# Fitting a helical minibinder to a peroxide-sensing regulator

A protein surface that mixes oily and polar groups poses an awkward chemical problem. A binder can gain by covering the nonpolar side chains, but any polar group it buries along the way loses its water and may need a new partner. The site considered here, on the organic hydroperoxide resistance transcriptional regulator from Pseudomonadota, is such a surface, with leucines, prolines and aromatic rings lying among glutamines, threonines and positive charges.

The target sequence: MKIENPLALDNQLCFSLYATSLAITQVYKPLLQPLGLTFPQYLVMMILWKEDGVSLINVARQLGQQPGALTPVIKRMAEQGLLTRNRSADDERQLQIYLTEEGKQIREKALNVYACVVDQCGMTPTEIHRLKCELDALRERLLKA

The starting binder, with 85 residues and three helices: SNWAARQFVEFFKAFADFRFAALDVPDDELDEEDKRLIEEADRLAREALKMLLSLTEENAEEYARRFAEMERKIEELLREFVERH

Predicted structure:
């Protein structure tokens, strides 16, 4: 009997995504250790290297995480001296997150992480970009469903 | 028909939040209770994936409710893990 529910085929994609996400974090771990970063911290740093002075809620939204999952990560990064949390002049109820000089200096070392991950994936930058776009589009469709 | 799949996605989002928090604790800083919480979350994720692979129209309503219950369990694990760290 080989009758498969079409919904089951779509669910096999979700299993592949789950397994791939676990595998990619294992690739990052040894590359991030010399920088003193965990994978969640690295994701936060990438946002801040592009633009600091953003709120915790904004960072969480960009990462697709609930603020509750992000708060302890931000606290530990502050304790490590990578960032500070300052009240916004425009909204005193909301904390803004800024890189320290130490946090800014790690950026150059992180360029090697990107190159190593790309190499281990065995994909060109164009192929990686296309995959990212396809995954982003899928996420958007699933969230609207 | 899509209700169960939607509930699975909500469960998986909660699981992703837990894994995000857990990944921020270095392996050598995880004590036995931390490892228990992580193992339970991983077990729930594996169960949810197996259920999703066996989803039919006949079990969809039941599985949707079970996915919602599993989501609540993951949210409890996250709260406990965050309190510890």
């Amino acid at each position: 009997m080989k009758i498969e529910n079409p919904l089951a085929l779509d669910n096999q994609l979700c299993f592949s995504l789950y397994a791939t996400s676990l595998a990619i974090t294992q690739v990052y771990k040894p590359l991030l250790q010399p920088l003193g970063l965990t994978f969640p911290q690295y994701l936060v740093m990438m946002i801040l290297w592009k633009e600091d002075g953003v709120s915790l809620i904004n960072v969480a939204r960009q990462l697709g995480q609930q603020p509750g999952a992000l708060t302890p990560v931000i606290k530990r990064m502050a304790e490590q001296g990578l960032l500070t949390r300052n009240r916004s002049a425009d909204d005193e109820r909301q904390l803004q997150i800024y890189l320290t000089e130490e946090g800014k200096q790690i950026r150059e070392k992180a360029l090697n992480v990107y190159a190593c991950v790309v190499d281990q994936c065995g994909m060109t930058p164009t192929e990686i970009h296309r995959l990212k776009c396809e995954l982003d589009a899928l996420r958007e469709r699933l969230l609207k469903a | 028909s899509n209700w169960a799949a939607r509930q699975f996605v909500e469960f998986f989002k909660a699981f992703a939040d837990f894994r995000f928090a857990a990944l921020d604790v270095p392996d050598d800083e995880l004590d036995e209770e931390d490892k228990r919480l992580i193992e339970e979350a991983d077990r729930l994720a594996r169960e949810a994936l197996k259920m999703l692979l066996s989803l039919t129209e006949e079990n969809a309503e039941e599985y949707a409710r079970r996915f919602a219950e599993m989501e609540r369990k993951i949210e409890e694990l996250l709260r406990e893990f965050v309190e510890r760290h």

Nothing was measured in a binding experiment, and every structure and outcome here is a computer prediction. A script chose the swaps, all in the binder, and each candidate was compared with the reference, the best design up to that point.

## The middle of helix 1 and the end of helix 2

F20K made the design far less likely to bind, by the model. The binder's Phe20 had rested against the target's Pro40, Leu63, Gln65, Ala69, Leu70 and Val73, and with lysine there the model could not place the binder with confidence. This patch is mostly nonpolar, so it probably suited a broad ring much better than a flexible chain with a charged tip.

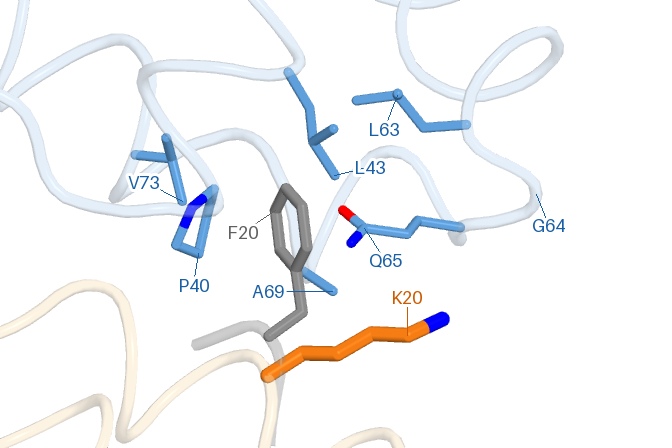
F20K near the target's Pro40, Leu63, Ala69 and Val73, with the old side chain in gray, the new one in orange and target residues in blue. The close-ups each come from a single predicted structure, whose polar contacts are dashed; the discussion ignores those that don't recur across predictions.

L53R left predicted affinity about where it was. The binder's Leu53, late in helix 2, had leaned on the target's Asn11. Arginine kept that contact and added a backbone hydrogen bond to the same residue, but the starting design remained the reference.

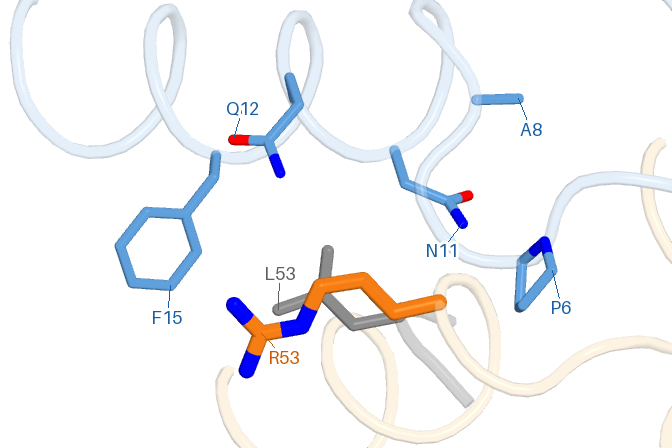
L53R beside the target's Asn11, Gln12 and Phe15.

## The flanks of the interface

For F8Y + A16L, the predicted effect was negative, and the pair was dropped. In helix 1, Phe8 had touched the target's Cys14, whereas tyrosine found no lasting partner. Leu16 only grazed the target's Tyr18 and Gln65, and the binder's Leu49 lost hold of Tyr18. Weaker nonpolar packing may explain the decline, though either swap could have caused it.

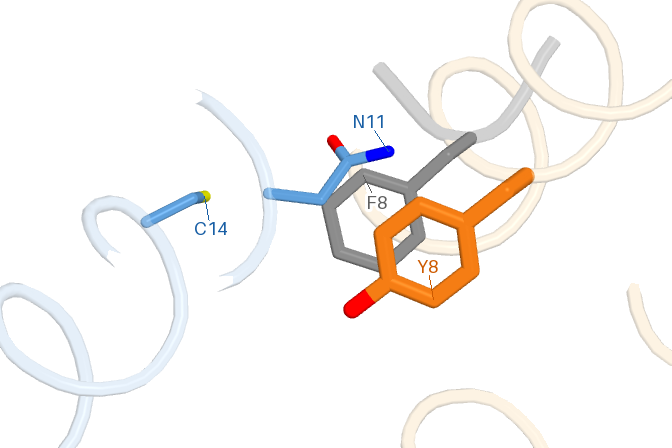
F8Y with the target's Asn11 and Cys14.

R6V + V82A made no appreciable difference to the prediction and was not kept. In helix 1, Arg6 had merely brushed the target's terminal Ala145, while Val82 in helix 3 had met the target's Pro72. Neither replacement held a contact. The binder's Asp17 also let go of Gln66, and its Phe20 of Leu63, so the contacts do not explain the level result.

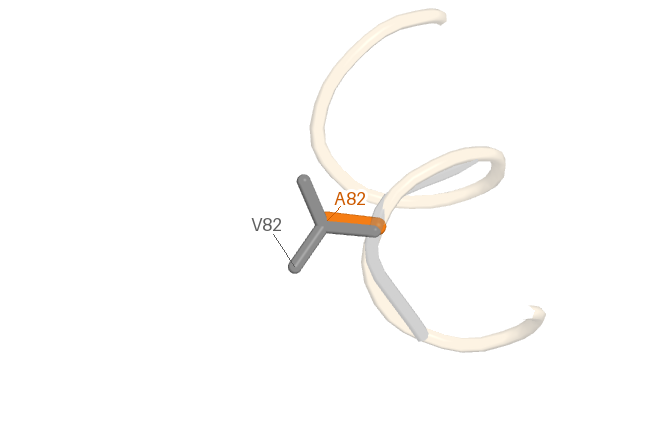
V82A, with the old binder laid onto the new pose and no target residue close enough to draw.

## Polar contacts along helix 1

With D24I, predicted affinity fell steeply. The binder's Asp24 had hydrogen-bonded to the target's Thr38 and Gln41, formed a salt bridge with Arg76, and lain against Pro40 and Val73. Isoleucine left no reliable binding pose. Its bulky, branched, nonpolar side chain may have fitted badly among these polar groups, although this candidate could not separate that from the loss of aspartate's bonds.

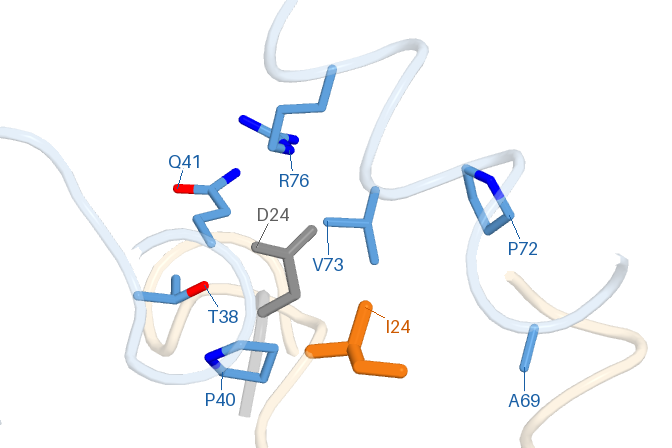
D24I among the target's Thr38, Pro40, Gln41, Val73 and Arg76.

Predicted affinity rose with A16S, which became the reference. The binder's Ala16 had only just reached the target's Gln65, and serine formed a hydrogen bond with it. A hydroxyl adds little bulk, so it plausibly gave the glutamine a partner without crowding it.

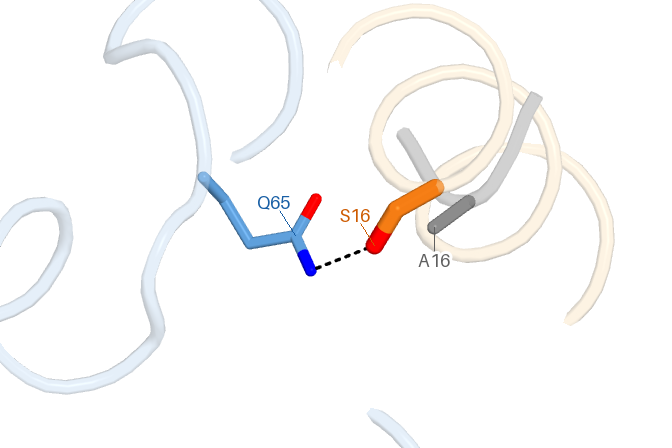
A16S next to the target's Gln65.

## Around the target's Asn11

The predicted effect of L53A was positive, and the swap was carried forward. In the current reference, the binder's Leu53 both touched the target's Asn11 and made a backbone hydrogen bond to it. Alanine kept only the touch, while the binder's Leu55 settled against the target's Leu7. A small local adjustment may have helped, but the contacts give no clear reason for the gain.

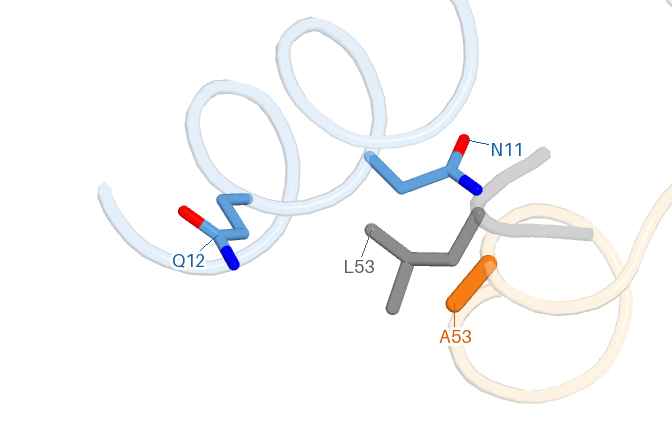
L53A with the target's Asn11 and Gln12.

## Either side of the binder's Phe20

R19Q + D24K was much less likely to bind, by the model, and was discarded. The binder's Arg19 had hydrogen-bonded to the target's Ser21 and rested on Leu22, while Asp24 had held Thr38, Gln41 and Arg76. After the swaps, no trustworthy pose emerged. A long, positive lysine near the target's Arg76 is a reasonable suspect, but the shorter, uncharged residue at position 19 may share the blame.

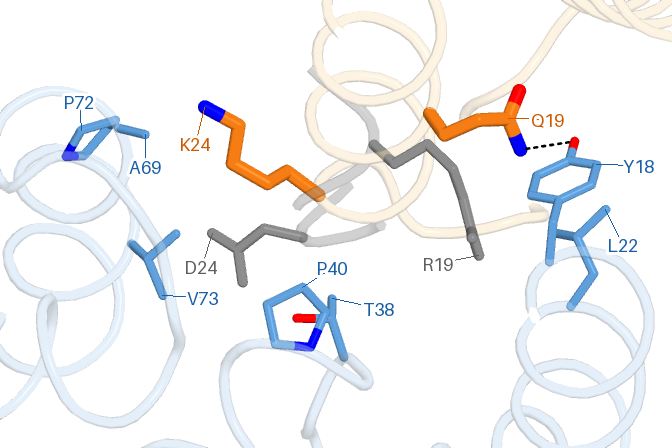
R19Q + D24K near the target's Tyr18, Leu22, Thr38, Pro40 and Val73.

A21V raised predicted affinity and joined the reference. The binder's Ala21 had made no consistent contact, whereas valine reached the target's Ala69, already a partner of the binder's Phe20. The extra methyl groups probably extended that nonpolar patch, and the gain came even though the binder's Val82 slipped off the target's Pro72.

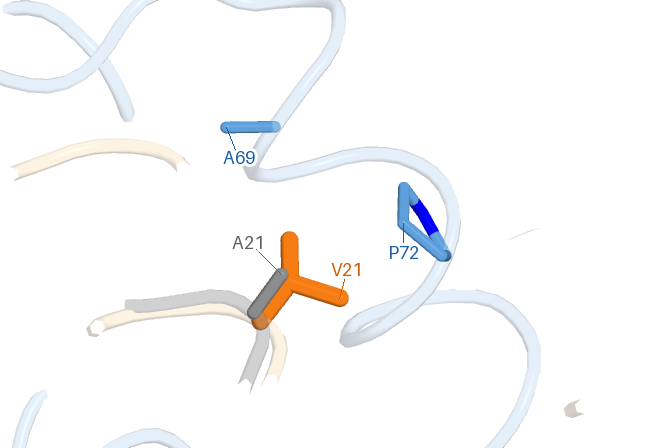
A21V beside the target's Ala69 and Pro72.

## Helices 2 and 3

L52F + L78F made the design more likely to bind, by the model, and both swaps were kept. In helix 2, Leu52 had touched the target's Asn11 and bonded to it through the backbone, while Phe52 lay against Cys14 instead. In helix 3, Leu78 had lacked a regular partner, and Phe78 reached the target's Ala69. The larger rings may have covered nonpolar surface that leucine missed, but neither was tested alone.

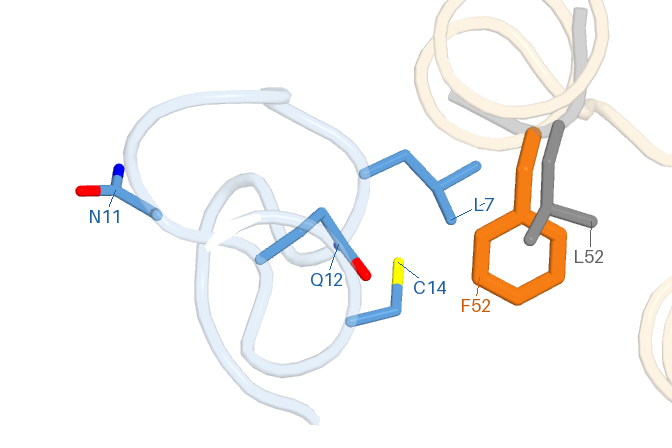
L52F among the target's Leu7, Asn11, Gln12 and Cys14.

## The polar borders of the Phe20 patch

The predicted effect of K13Q was neutral, so the reference stood. Lys13, in the binder's helix 1, had no persistent contact, and glutamine made a hydrogen bond to the backbone of the target's Gly64. A bond at an exposed edge competes with water, which may be why it brought no benefit.

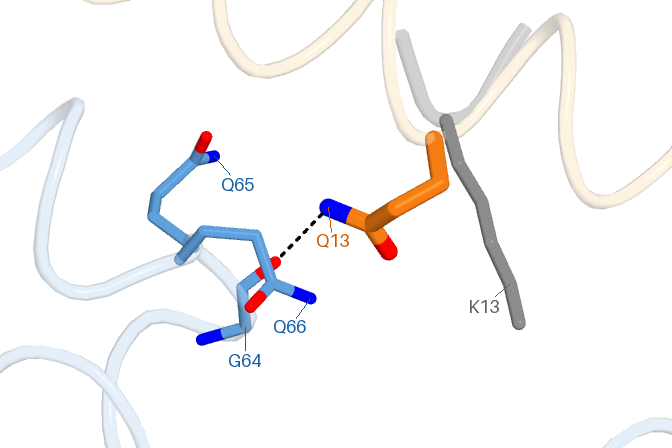
K13Q near the target's Gly64, Gln65 and Gln66.

K13Q + D24A also left predicted affinity essentially unchanged and was not adopted. The binder's Gln13 again bonded to the target's Gly64. Ala24 gave up aspartate's links to Gln41 and Arg76, but stayed against Pro40 and Val73 and made a backbone hydrogen bond to Thr38. Set beside the isoleucine result, this suggested that fit at position 24 mattered more than the salt bridge.

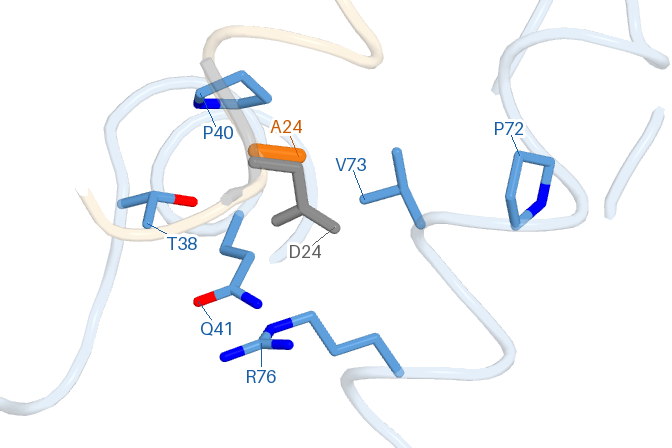
D24A, from K13Q + D24A, with the target's Thr38, Pro40, Gln41, Val73 and Arg76.

## The surface from Asn11 to Tyr18 on the target

Predicted affinity dropped with F12L + L49S, and the pair was set aside. The binder's Phe12 had only skimmed the target's Tyr18, and leucine made no regular contact. Leu49, in helix 2, had covered the target's Cys14, Phe15 and Tyr18, whereas serine just brushed Asn11. The binder's Ala45 also lost Tyr18, though its Asp42 gained a hydrogen bond there. Uncovering this hydrophobic surface is the likelier cause, but the swaps were not separated.

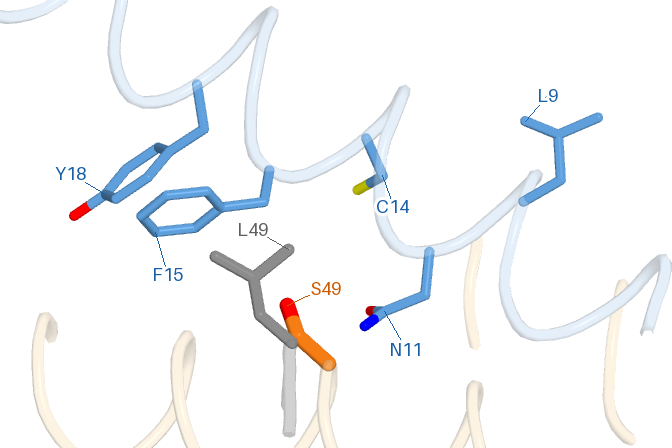
L49S facing the target's Asn11, Cys14, Phe15 and Tyr18.

A53I was about as likely to bind as the reference, by the model, and alanine stayed. By now the binder's Ala53 had no stable contact, and isoleucine restored one with the target's Asn11. Since a larger side chain did no harm here, the earlier gain from alanine cannot simply be put down to small size.

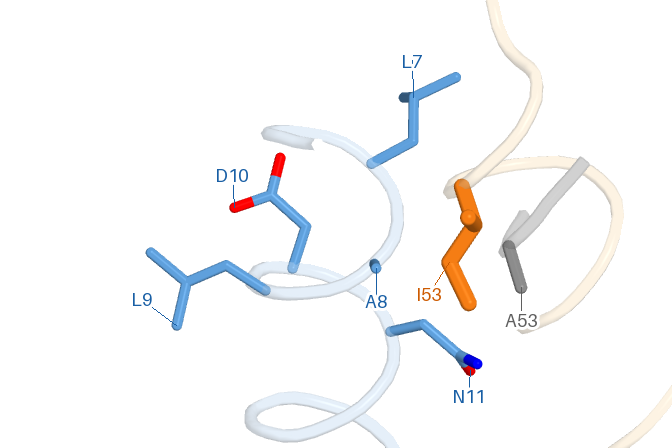
A53I alongside the target's Leu7, Asp10 and Asn11.

## Charged positions and their neighbors

On its own, D24A had no clear predicted effect and was not kept. The binder's Ala24 again retained the target's Pro40 and Val73 and a backbone bond to Thr38, while losing Gln41 and Arg76. Pro26, in the following binder loop, came to rest on Arg76. Burying a carboxylate means stripping away water, so aspartate's bonds may have done little more than repay that cost.

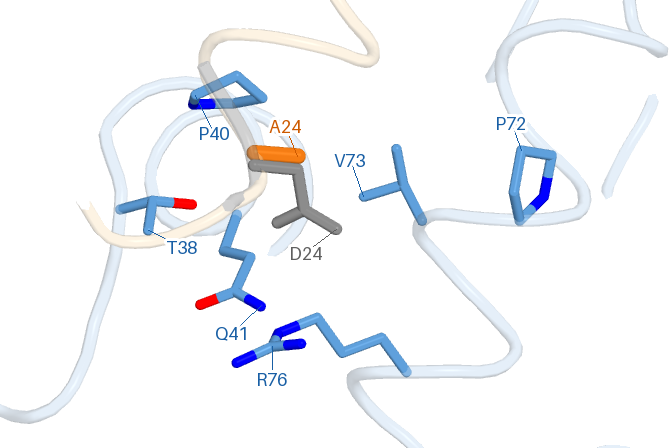
D24A surrounded by the target's Thr38, Pro40, Gln41, Val73 and Arg76.

Predicted affinity held steady with K50E, leaving the reference as it was. Neither lysine nor glutamate at this helix 2 position kept in touch with the target, which probably explains why reversing the charge mattered so little.

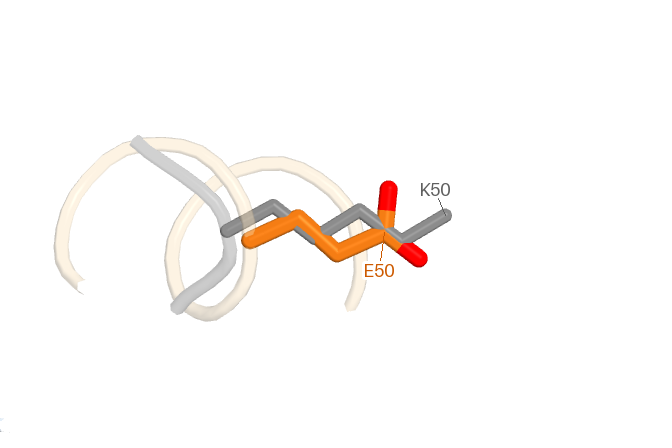
K50E, with no target residue near enough to be drawn.

The predicted effect of D17F + R46E was strongly negative, and neither swap was retained. The binder's Asp17 had hydrogen-bonded to the backbone of the target's Gln66 and touched Gln66 and Ala69, whereas phenylalanine lay on Gly68 and Ala69. Position 46, in helix 2, only grazed the target's Tyr18 before and after. Elsewhere, the binder's Arg19 lost its bonds to Ser21, while its Val21 gained Pro72. The ring may have shifted helix 1, but the charge reversal cannot be ruled out.

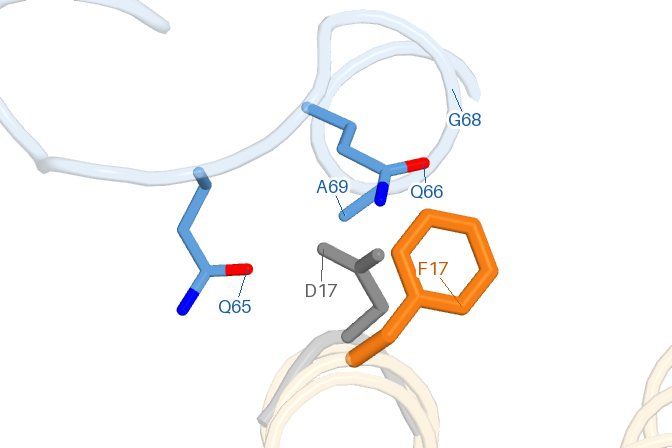
D17F near the target's Gln65, Gln66, Gly68 and Ala69.

## The Tyr18 edge and the Arg76 corner of the target

F12M neither raised nor lowered predicted affinity appreciably, and it was passed over. Methionine lost the faint contact between the binder's Phe12 and the target's Tyr18, and the binder's Ala45 also parted from Tyr18. Both contacts therefore looked dispensable, pointing more toward L49S as the costly half of the earlier pair.

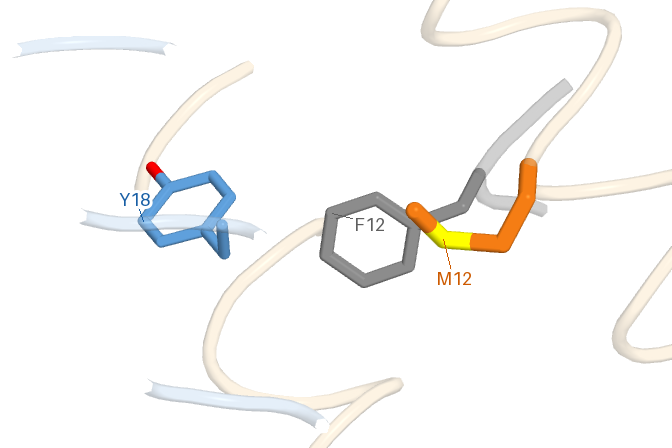
F12M beside the target's Tyr18.

With D24A + K50E, the predicted effect was again neutral, and the reference stayed. The binder's Ala24 kept the target's Pro40, Val73 and Thr38 as partners without the salt bridge, and Glu50 just reached the target's Phe15. The binder's Phe52 picked up contact and a backbone hydrogen bond with Asn11. Two swaps tolerated separately were thus also tolerated together.

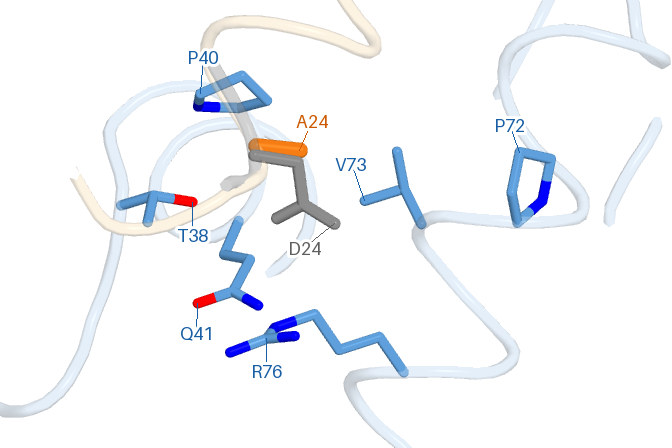
D24A, from D24A + K50E, with the target's Thr38, Pro40, Gln41, Val73 and Arg76.

## What the target wants from a binder

The best design carried A16S + A21V + L52F + L53A + L78F. It had a confidently modelled interface and was far more likely to bind than the starting design, by the model.

Its sequence: SNWAARQFVEFFKAFSDFRFVALDVPDDELDEEDKRLIEEADRLAREALKMFASLTEENAEEYARRFAEMERKIEELFREFVERH

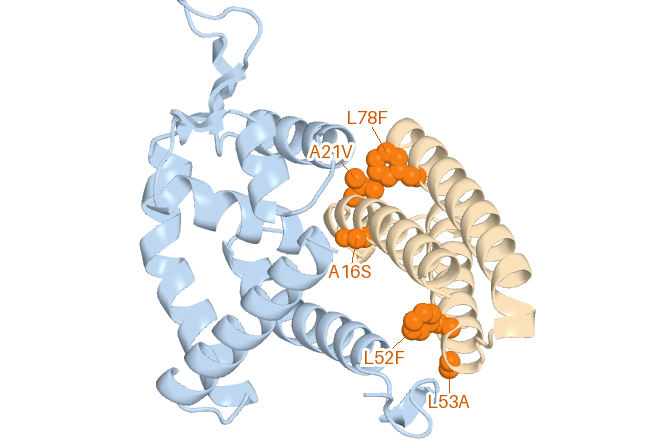
The whole final complex, with the target in pale blue, the binder in pale orange and the side chains that differ from the start as orange spheres.

The predictions favor a large hydrophobic side chain at binder position 20, with phenylalanine covering the target's Pro40, Leu63, Ala69, Leu70 and Val73. Beside it, they favor valine at 21 against Ala69 and a small hydrogen-bonding serine at 16 for Gln65. A second nonpolar patch, the target's Cys14, Phe15 and Tyr18, appears to want a residue like the binder's Leu49. Phenylalanines at 52 and 78, reaching Cys14 and Ala69, were favored as a pair.

At binder position 24, the predictions favor a compact side chain, either aspartate or alanine. The binder's Asp17 and Arg19, bonded to the target's Gln66 and to its Ser21 and Thr25 respectively, seem worth keeping, though each was changed only alongside another swap. Binder positions 12, 13, 50 and 53 had some latitude.

The model argues against lysine at 20 and isoleucine at 24. With less certainty, it also argues against lysine at 24, a bulky ring at 17 and a small polar residue at 49. Extra hydrogen bonds at the rim did not reliably raise predicted affinity, so the safer priority is to keep both nonpolar patches covered without crowding their polar borders.